# Fitting an antibody to a MoaF-like domain

This site on a bacterial MoaF-like domain-containing protein posed a mixed chemical problem. Strands bearing lysines, a histidine and a glutamate lay beside a loop that combined acidic and greasy side chains, so a binder had to accommodate charge and nonpolar surface close together.

Target sequence: MSNTIEIIGKKFHANFADFAFELSFESETQLTWKALTNEEFGAFETVSITKTEIRPNVYMIYWKEKSGTTVTHLEDFENGIVYTNITDPDNNFTNLKGTLKQL

Starting antibody Fv: VH: EVQLVQSGAEVKKPGASVKVSCKASGYNFETSLLHWVRQAPGQGLEWIGGIVIYFDNTVYRRKFQGRVTMTADTSTSTVYMELSSLRSEDTAVYYCARLDDPWYFDVWGQGTLVTVSS VL: DVQVTQSPSSLSASVGDRVTITCRSSQSLDGDNNNNLLSWYLHKPGKAPQLLIYEASKRASGVPDRFSGSGSGTDFTLTISSLQPEDFATYYCMQFEPNLATFGQGTKVEIK

Folding the sequences together gives this model.
């Protein structure tokens, strides 16, 4: 039996090896991501998210960015795992598995 | 108590390298961001760059690209900044500082004077 | 590169004076969620810099309420409502942007 993990008001590192982000869950419908790697370091955006519970402490979380980039995460807070699908406006597709660590 | 404690003053010749350390205590070092800022005599503060410790990822101001290297040792909670090909204008006090969210420098080391002289 | 310019470069003042320092960015911080990523620092010779204000207007822990910050976009202001003996120092604003932290050139506040 899993206890509910509180994510609202919390921050996480999402590490995909070549990319890393700080994820701040501002509310049930708002997330701020901040880039921690590469030439994008310090870039951030507050996005409107949809969060769908797949099972206890595991969510599909997705959003659109101002650039037109679309992002879908599968965030498993129970096991500290995240999967991302990112499609940018030029149709570059990125699919990665990473880790999730609460700060 | 959050602290950043830096290594002692250095005197170097032009063309040499210097490596300054910054030891952190009182907080979670591994998930933090440490940056370096210097002040030359009679000048203002100048940002050099920083490291995201957990990911071992660095960002350097363009003018230092190719001369600066920042590394972290999590076993000792220490960040290092190495500046190579030293010039007289690199004479400065070098500070390490923790970059906090949203992006500002909330904790500073005591500073390390590096003097480059012929 | 973004340029950050402080005004004045120096000033002389007496204890009790109201002091205003401005910081101007060559580019607006609005429009990309970088709004109010401006901070202010106090620096005395031989000491580490000290954070005063973050997010343009928020006072750091332990900073007296005589220090206040305001502004947005390209124009930001630090105000000291009643200058105290310990406030004679050099003040820096710092603008953070992706991959770049830029300090203003500093404003030296001296005893008149």
């Amino acid at each position: 039996m899993s206890n509910t993990i509180e994510i609202i008001g919390k921050k996480f590192h999402a590490n995909f090896a070549d990319f890393a982000f700080e994820l701040s869950f501002e509310s049930e419908t708002q997330l701020t991501w901040k880039a921690l790697t590469n030439e994008e370091f310090g870039a951030f955006e507050t996005v409107s998210i949809t969060k769908t519970e797949i099972r206890p402490n595991v969510y599909m979380i997705y959003w659109k960015e101002k650039s037109g980039t679309t992002v879908t995460h599968l965030e498993d807070f129970e096991n500290g795992i995240v999967y991302t699908n990112i499609t940018d406006p030029d149709n570059n597709f990125t699919n990665l598995k990473g880790t999730l660590k609460q700060l | 108590e959050v602290q950043l404690v830096q290594s002692g003053a250095e005197v170097k010749k032009p063309g040499a390298s210097v490596k300054v350390s910054c030891k952190a205590s009182g907080y979670n070092f591994e998930t933090s961001l440490l940056h370096w800022v210097r002040q030359a005599p009679g000048q203002g503060l100048e940002w050099i760059g920083g490291i995201v410790i957990y990911f071992d990822n660095t960002v350097y101001r363009r003018k230092f690209q190719g001369r600066v290297t920042m590394t972290a040792d999590t076993s000792t909670s220490t960040v290092y900044m190495e500046l190579s090909s030293l010039r007289s204008e690199d004479t400065a006090v070098y500070y390490c500082a923790r970059l906090d969210d949203p992006w500002y420098f909330d904790v500073w080391g005591q500073g390390t004077l590096v003097t480059v002289s012929s | 590169d973004v340029q950050v310019t402080q005004s004045p470069s120096s000033l002389s003042a007496s204890v009790g004076d109201r002091v205003t320092i401005t910081c101007r960015s060559s580019q607006s911080l609005d429009g990309d969620n970088n709004n109010n990523l401006l901070s202010w620092y106090l620096h005395k010779p031989g000491k580490a810099p000290q954070l005063l204000i973050y997010e343009a207007s928020k006072r750091a822990s332990g900073v007296p309420d005589r220090f206040s910050g305001s502004g947005s976009g390209t124009d930001f202001t630090l105000t000291i409502s009643s200058l105290q003996p310990e406030d004679f120092a050099t003040y820096y604003c710092m603008q953070f942007e992706p991959n770049l932290a830029t300090f203003g050139q500093g404003t030296k506040v001296e005893i008149k």

All structures, and all verdicts on whether binding rose, fell or held, were computed rather than measured. Each step modified the incumbent, the best design so far. Numbering is sequential along each chain. Antibody residues are marked VH or VL, and unmarked residues belong to the target.

## The light-chain rim and the target's strands

Step 1 changed VL Asp32 to Gly, where the aspartate had only grazed Phe44. Following this replacement, predicted binding was reduced, and the starting design stayed. No reliable pose emerged. So faint a contact hardly explained the loss, though glycine may have loosened CDR-L1.

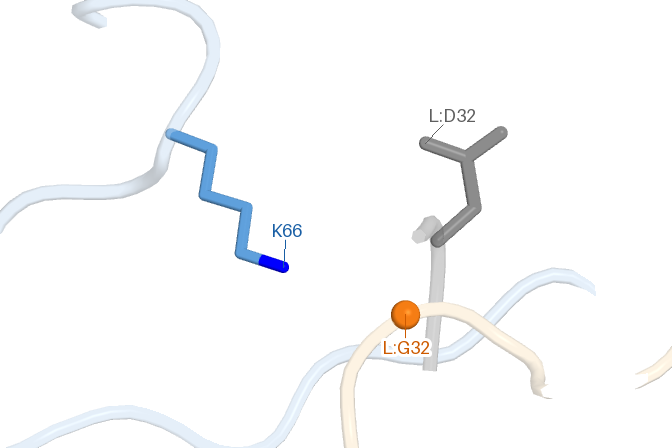
VL Asp32 to Gly is overlaid on the earlier pose near Lys66, with old side chains gray, new ones orange and target residues blue. These views use one predicted model apiece and draw its polar contacts as dashes; the description keeps to bonds found in a majority of the models.

Step 2 combined VH Tyr54 to Glu, VH Pro102 to Leu and VL Gly31 to Asp. The tyrosine had rested against His13 and Lys101, while the proline brushed Lys34 and the glycine Lys66. This variant was predicted to bind more avidly and became the incumbent. The glutamate hydrogen-bonded to His13 and formed a salt bridge with Lys101, the leucine covered Lys34, Leu36 and Phe41, and the aspartate skimmed Phe44. VH Asp101 also traded packing against Lys34 for a backbone hydrogen bond. Charge pairing and added nonpolar contact may both have helped.

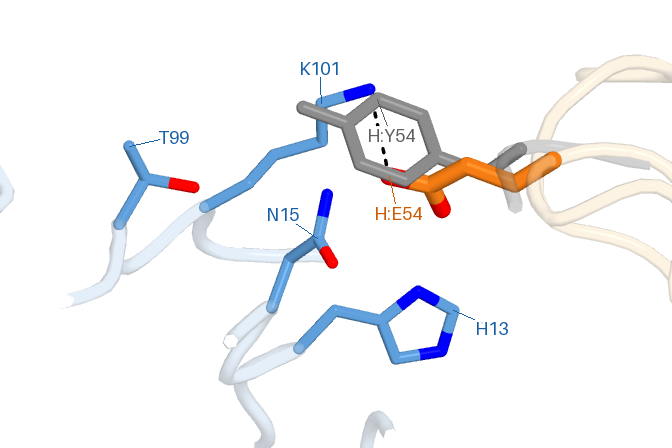
VH Tyr54 to Glu is shown with His13, Asn15, Thr99 and Lys101.

## Around Phe41 and the lysine pair

Step 3 made VH Val52 to Phe, VH Val59 to Tyr and VL Asp31 to Glu. Both valines had touched Phe41, the first also Leu36, and the aspartate had skimmed Phe44. The resulting sequence was modelled as binding far more loosely and was dropped. It had no dependable pose, perhaps because the added rings crowded Phe41.

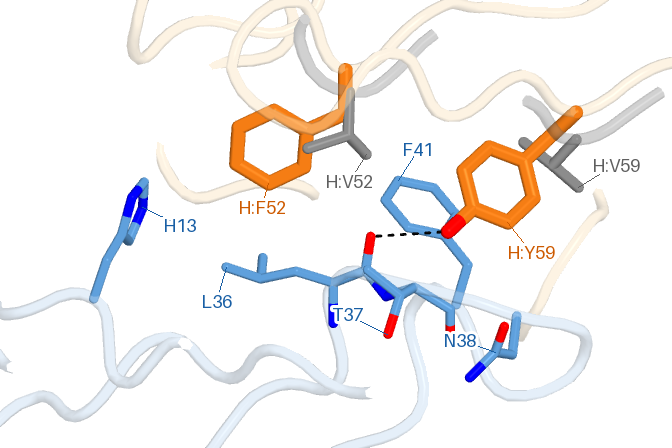
VH Val52 to Phe and VH Val59 to Tyr appear near Leu36, Thr37 and Phe41.

Step 4 tried VH His35 to Ile, VH Asp101 to Glu and VL Asn99 to Phe. The histidine had met Phe41, the aspartate had salt-bridged Lys11 and Lys34, and the asparagine had hydrogen-bonded to the backbone of Glu39 and Phe41. In the prediction, this form performed far worse than the incumbent, which stayed. It could not be placed with confidence. Losing the asparagine's amide or lengthening the acid might have spoiled the polar fit.

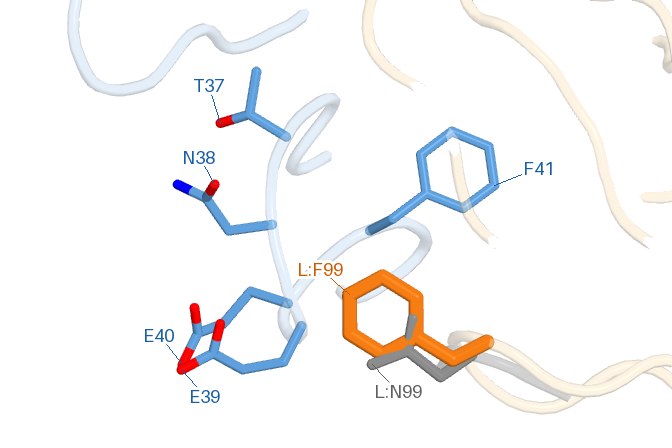
VL Asn99 to Phe is drawn beside the target loop from Thr37 to Phe41.

Step 5 introduced VH Val52 to Ser, VH Phe55 to Ser and VH Asp101 to Lys. The valine had contacted Leu36 and Phe41, the phenylalanine had spanned His13, Asn15, Ala20, Leu36 and Thr37, and the aspartate had paired with Lys11 and Lys34. The computed effect on binding was strongly unfavorable, and the set was discarded without a credible pose. Lost nonpolar surface and repulsion between lysines were both plausible causes.

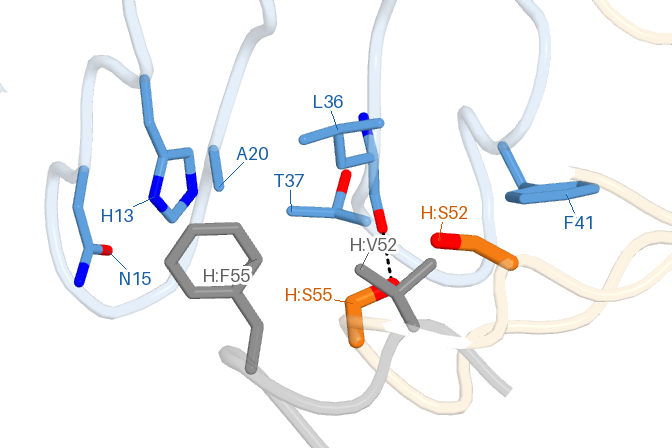
VH Phe55 to Ser and VH Val52 to Ser are shown with His13, Ala20, Leu36 and Phe41.

Step 6 changed only VH Asp101 to Val. Besides pairing with the lysines, the aspartate had sat close to the like-charged Glu22. Following the replacement, predicted binding was sharply reduced, so the aspartate stayed. No trustworthy pose remained, suggesting that its salt bridges outweighed any repulsion from Glu22.

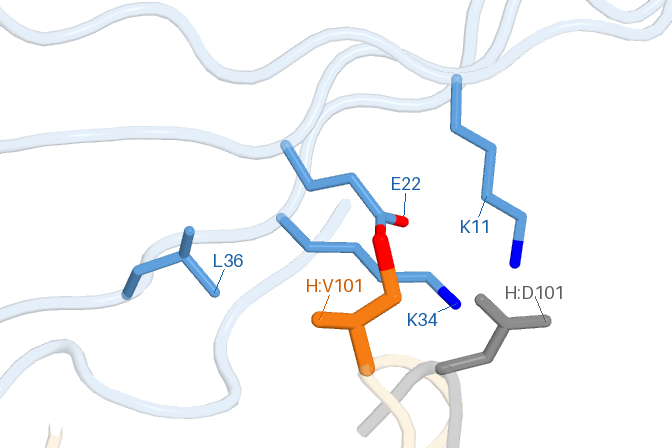
VH Asp101 to Val appears among Lys11, Glu22, Lys34 and Leu36.

Step 7 combined VH Thr31 to Ala, VH His35 to Trp and VL Phe96 to Asn, at positions that had touched Leu103, Phe41 and Gly42, respectively. The variant was expected to bind less avidly than the incumbent and was set aside. The tryptophan still met Phe41, but the alanine merely grazed His13 and the asparagine found no lasting partner. VH Asp101 lost its bridge to Lys34, and VH Asn57 its bond to the Asn38 backbone, so the disturbance probably spread beyond the replaced residues.

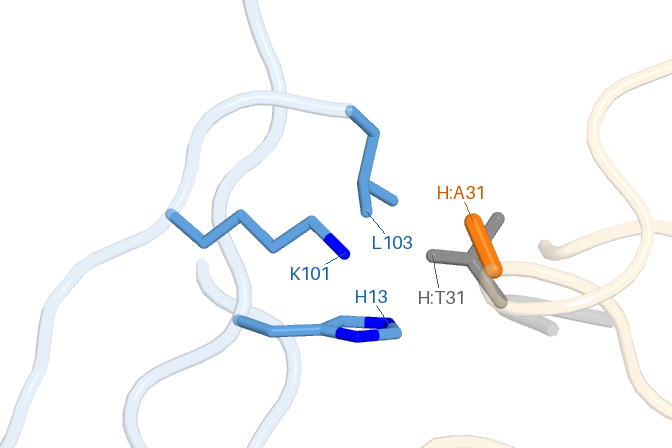
VH Thr31 to Ala is shown with His13, Lys101 and Leu103.

## The CDR-H2 and CDR-H3 surfaces

Step 8 made VH Phe55 to Met, VH Asn57 to Phe and VL Asn33 to Ile. The old phenylalanine had covered the patch around His13 and Leu36. VH Asn57 had touched Thr37 and bonded to the Leu36 and Asn38 backbone, while VL Asn33 had leaned on Phe44. This sequence was predicted to bind about as tightly, and the incumbent remained. Methionine kept the patch except Leu36, the new phenylalanine met Thr37, Asn38 and Phe41, and isoleucine brushed Phe44 and Thr46. New packing may have offset the lost hydrogen bonds.

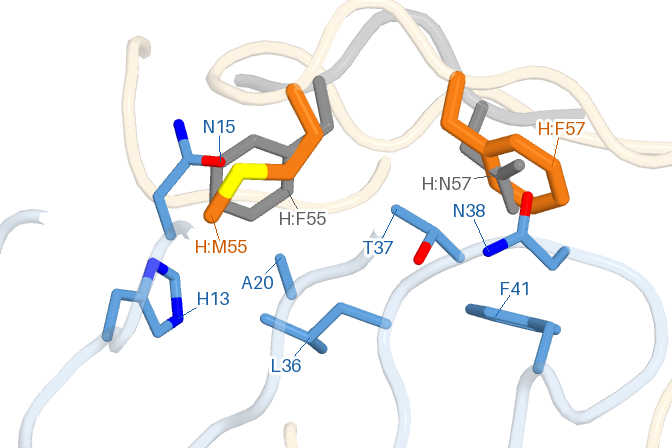
VH Phe55 to Met and VH Asn57 to Phe appear with His13, Leu36, Thr37, Asn38 and Phe41.

Step 9 changed VH Trp103 to Leu, where the indole had lain against Lys34 and Phe44. The leucine form performed far worse in the model and was not kept. It gave no convincing pose, likely because leucine could not reproduce the ring's broad, flat surface.

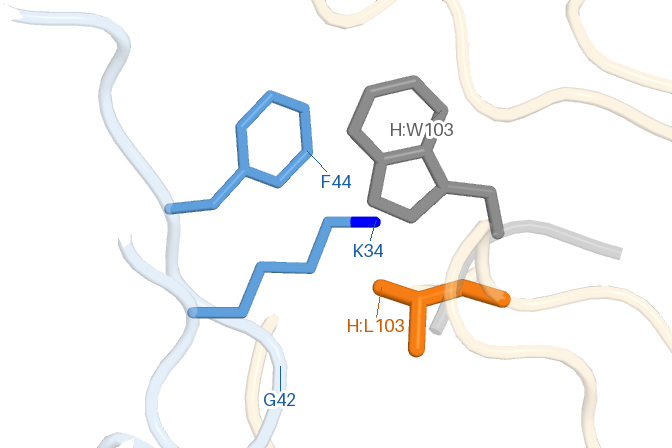
VH Trp103 to Leu is drawn with Lys34, Gly42 and Phe44.

Step 10 tried VH Asp101 to Tyr, VH Leu102 to Ile and VL Phe96 to Arg. The aspartate had held the lysine pair, the leucine had covered Lys34, Leu36 and Phe41, and the phenylalanine had touched Gly42. The predicted effect was strongly unfavorable, leaving the incumbent in place. No reliable complex emerged. Given step 6, losing the acid could have been enough, although the other replacements were not tested alone.

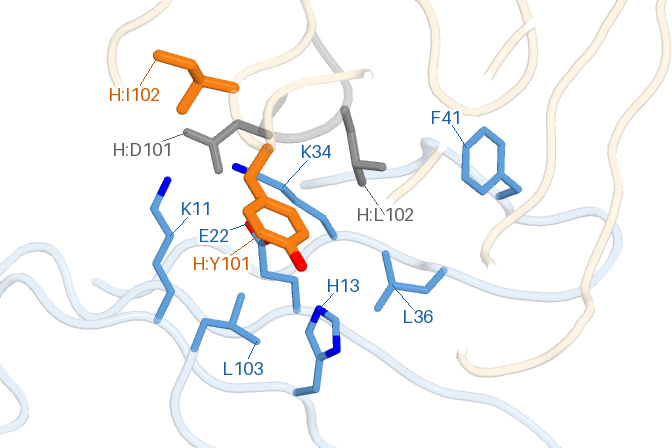
VH Asp101 to Tyr and VH Leu102 to Ile are overlaid on the earlier pose near Lys11, Lys34, Leu36 and Phe41.

Step 11 changed VH Glu54 to Tyr, restoring the starting residue where glutamate had engaged His13 and Lys101. Following this reversal, computed binding was greatly reduced, and glutamate was retained. The variant's placement was uncertain, but the result suggested that those polar bonds mattered. Tyrosine had been accommodated in the starting design, so its cost may have depended on the other step 2 replacements.

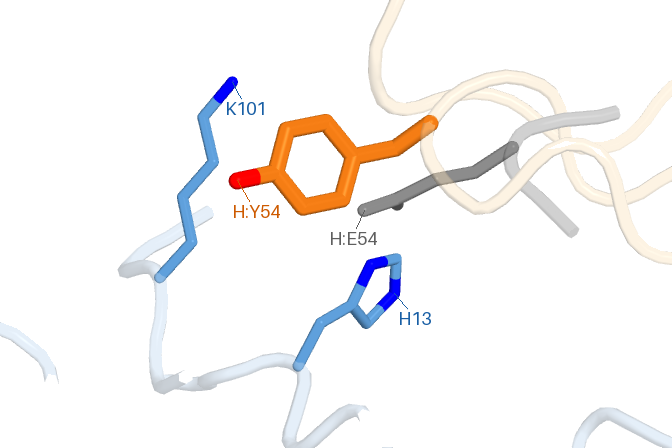
VH Glu54 to Tyr is shown beside His13 and Lys101.

Step 12 combined VH Leu102 to Gln, VH Trp103 to Gln and VL Phe96 to Tyr. Together, the old residues had covered Lys34, Leu36, Phe41, Gly42 and Phe44. The variant was expected to bind far less avidly and was dropped. With no settled pose to inspect, the likeliest reading was that polar glutamines substituted poorly for large nonpolar groups.

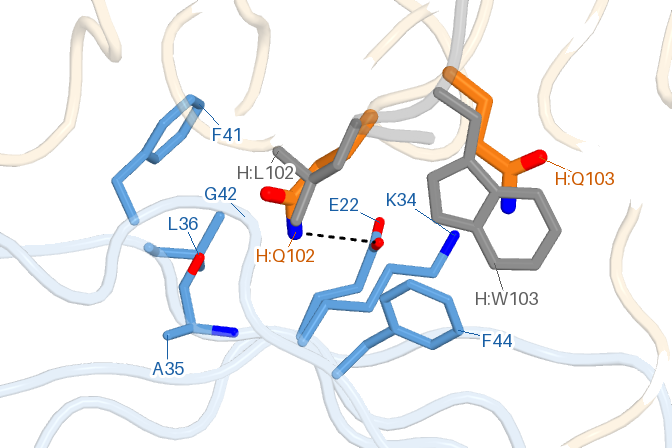
VH Leu102 to Gln and VH Trp103 to Gln appear with Lys34, Leu36, Phe41 and Phe44.

## The light chain along Ala43 and Phe44

Step 13 introduced VH Leu102 to Ala, VL Asp31 to Gly and VL Pro98 to Leu. The old leucine had contacted Lys34, Leu36 and Phe41, the aspartate had skimmed Phe44, and the proline had rested on Gly42 and Ala43. This sequence was modelled as binding more loosely, so the incumbent stood. Alanine scarcely reached Lys34, glycine made no consistent contact, and the new leucine met only Ala43. VH Val52 and VH Asn57 also lost contacts with Leu36, so a poorer fit there may have contributed.

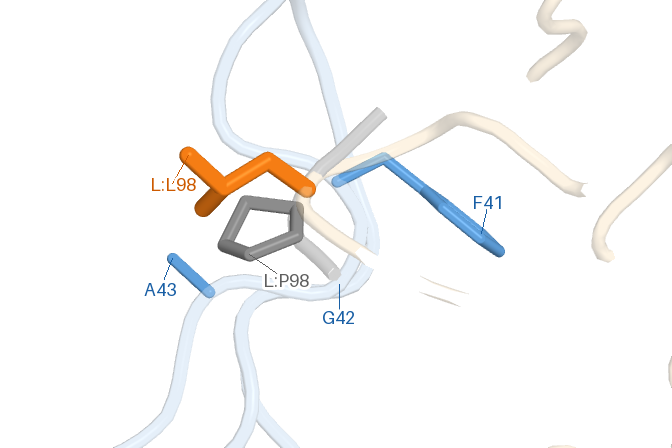
VL Pro98 to Leu is drawn with Phe41, Gly42 and Ala43.

Step 14 made VH Asn57 to Ser, VL Asn36 to Lys and VL Pro98 to Val. VH Asn57 had touched Thr37 and bonded to the flanking backbone, VL Asn36 had lacked a regular partner, and the proline had met Gly42 and Ala43. This form was predicted to perform better and became the incumbent. Serine kept Thr37 without the hydrogen bonds, lysine lay against Phe44, and valine contacted Glu40 and Ala43. Broader light-chain packing was a plausible reason, though no single replacement could be credited.

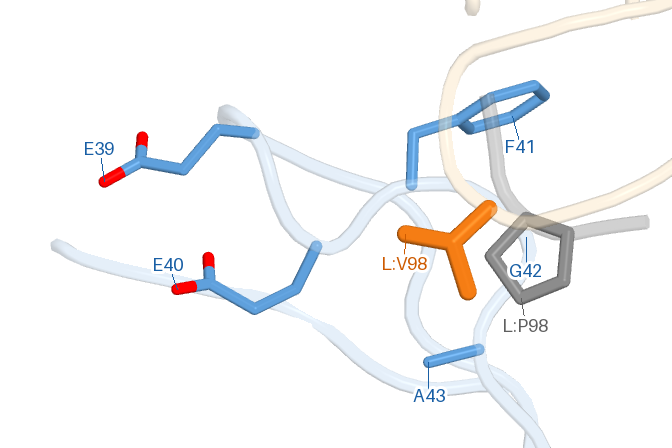
VL Pro98 to Val appears beside the target stretch from Glu39 to Ala43.

Step 15 changed VL Leu37 to Val, where leucine had pressed against Phe44. The computed effect on binding was favorable, and valine was kept. It still touched Phe44, while VL Asn35 gained a hydrogen bond to that residue's backbone and VL Asn33 lost contact with it. The shorter side chain probably let CDR-L1 settle differently.

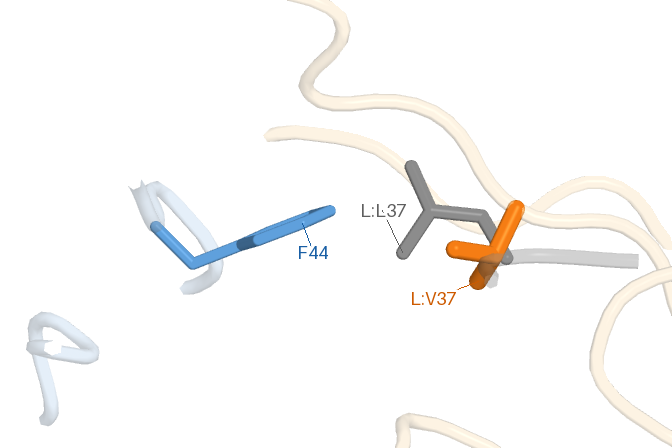
VL Leu37 to Val is shown with Phe44.

## The whole interface

The best design carried the replacements from steps 2, 14 and 15. It was predicted to bind far better than the start, with a confidently modelled interface.

Final sequence: VH: EVQLVQSGAEVKKPGASVKVSCKASGYNFETSLLHWVRQAPGQGLEWIGGIVIEFDSTVYRRKFQGRVTMTADTSTSTVYMELSSLRSEDTAVYYCARLDDLWYFDVWGQGTLVTVSS VL: DVQVTQSPSSLSASVGDRVTITCRSSQSLDDDNNNKVLSWYLHKPGKAPQLLIYEASKRASGVPDRFSGSGSGTDFTLTISSLQPEDFATYYCMQFEVNLATFGQGTKVEIK

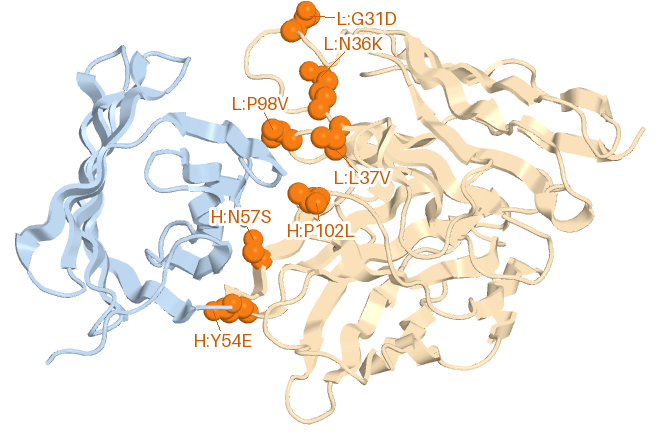
The final complex shows the target in pale blue, the antibody in pale orange and side chains changed from the start as orange spheres.

The predictions favored acids facing the target's lysines: glutamate at VH 54 for Lys101 and His13, and aspartate at VH 101 for Lys11 and Lys34. They also favored the broad ring of VH Trp103 across Lys34, Phe41, Gly42 and Phe44, and a compact valine at VL 37 beside Phe44. Single replacements supported each of these preferences.

Evidence elsewhere came from grouped replacements. It pointed to small nonpolar residues at VH 52 and VH 59 around Phe41, sizeable hydrophobes at VH 55 and VL 96, valine at VL 98, and asparagine at VL 99 for the loop backbone. VH Leu102 and VL Lys36 arrived in favorable sets, but neither remained among the final model's clear contacts.

The predictions argued against removing either acid, shrinking the tryptophan or putting glycine at VL 32 and, less certainly, against crowding Phe41 with new rings or making the nonpolar contacts polar.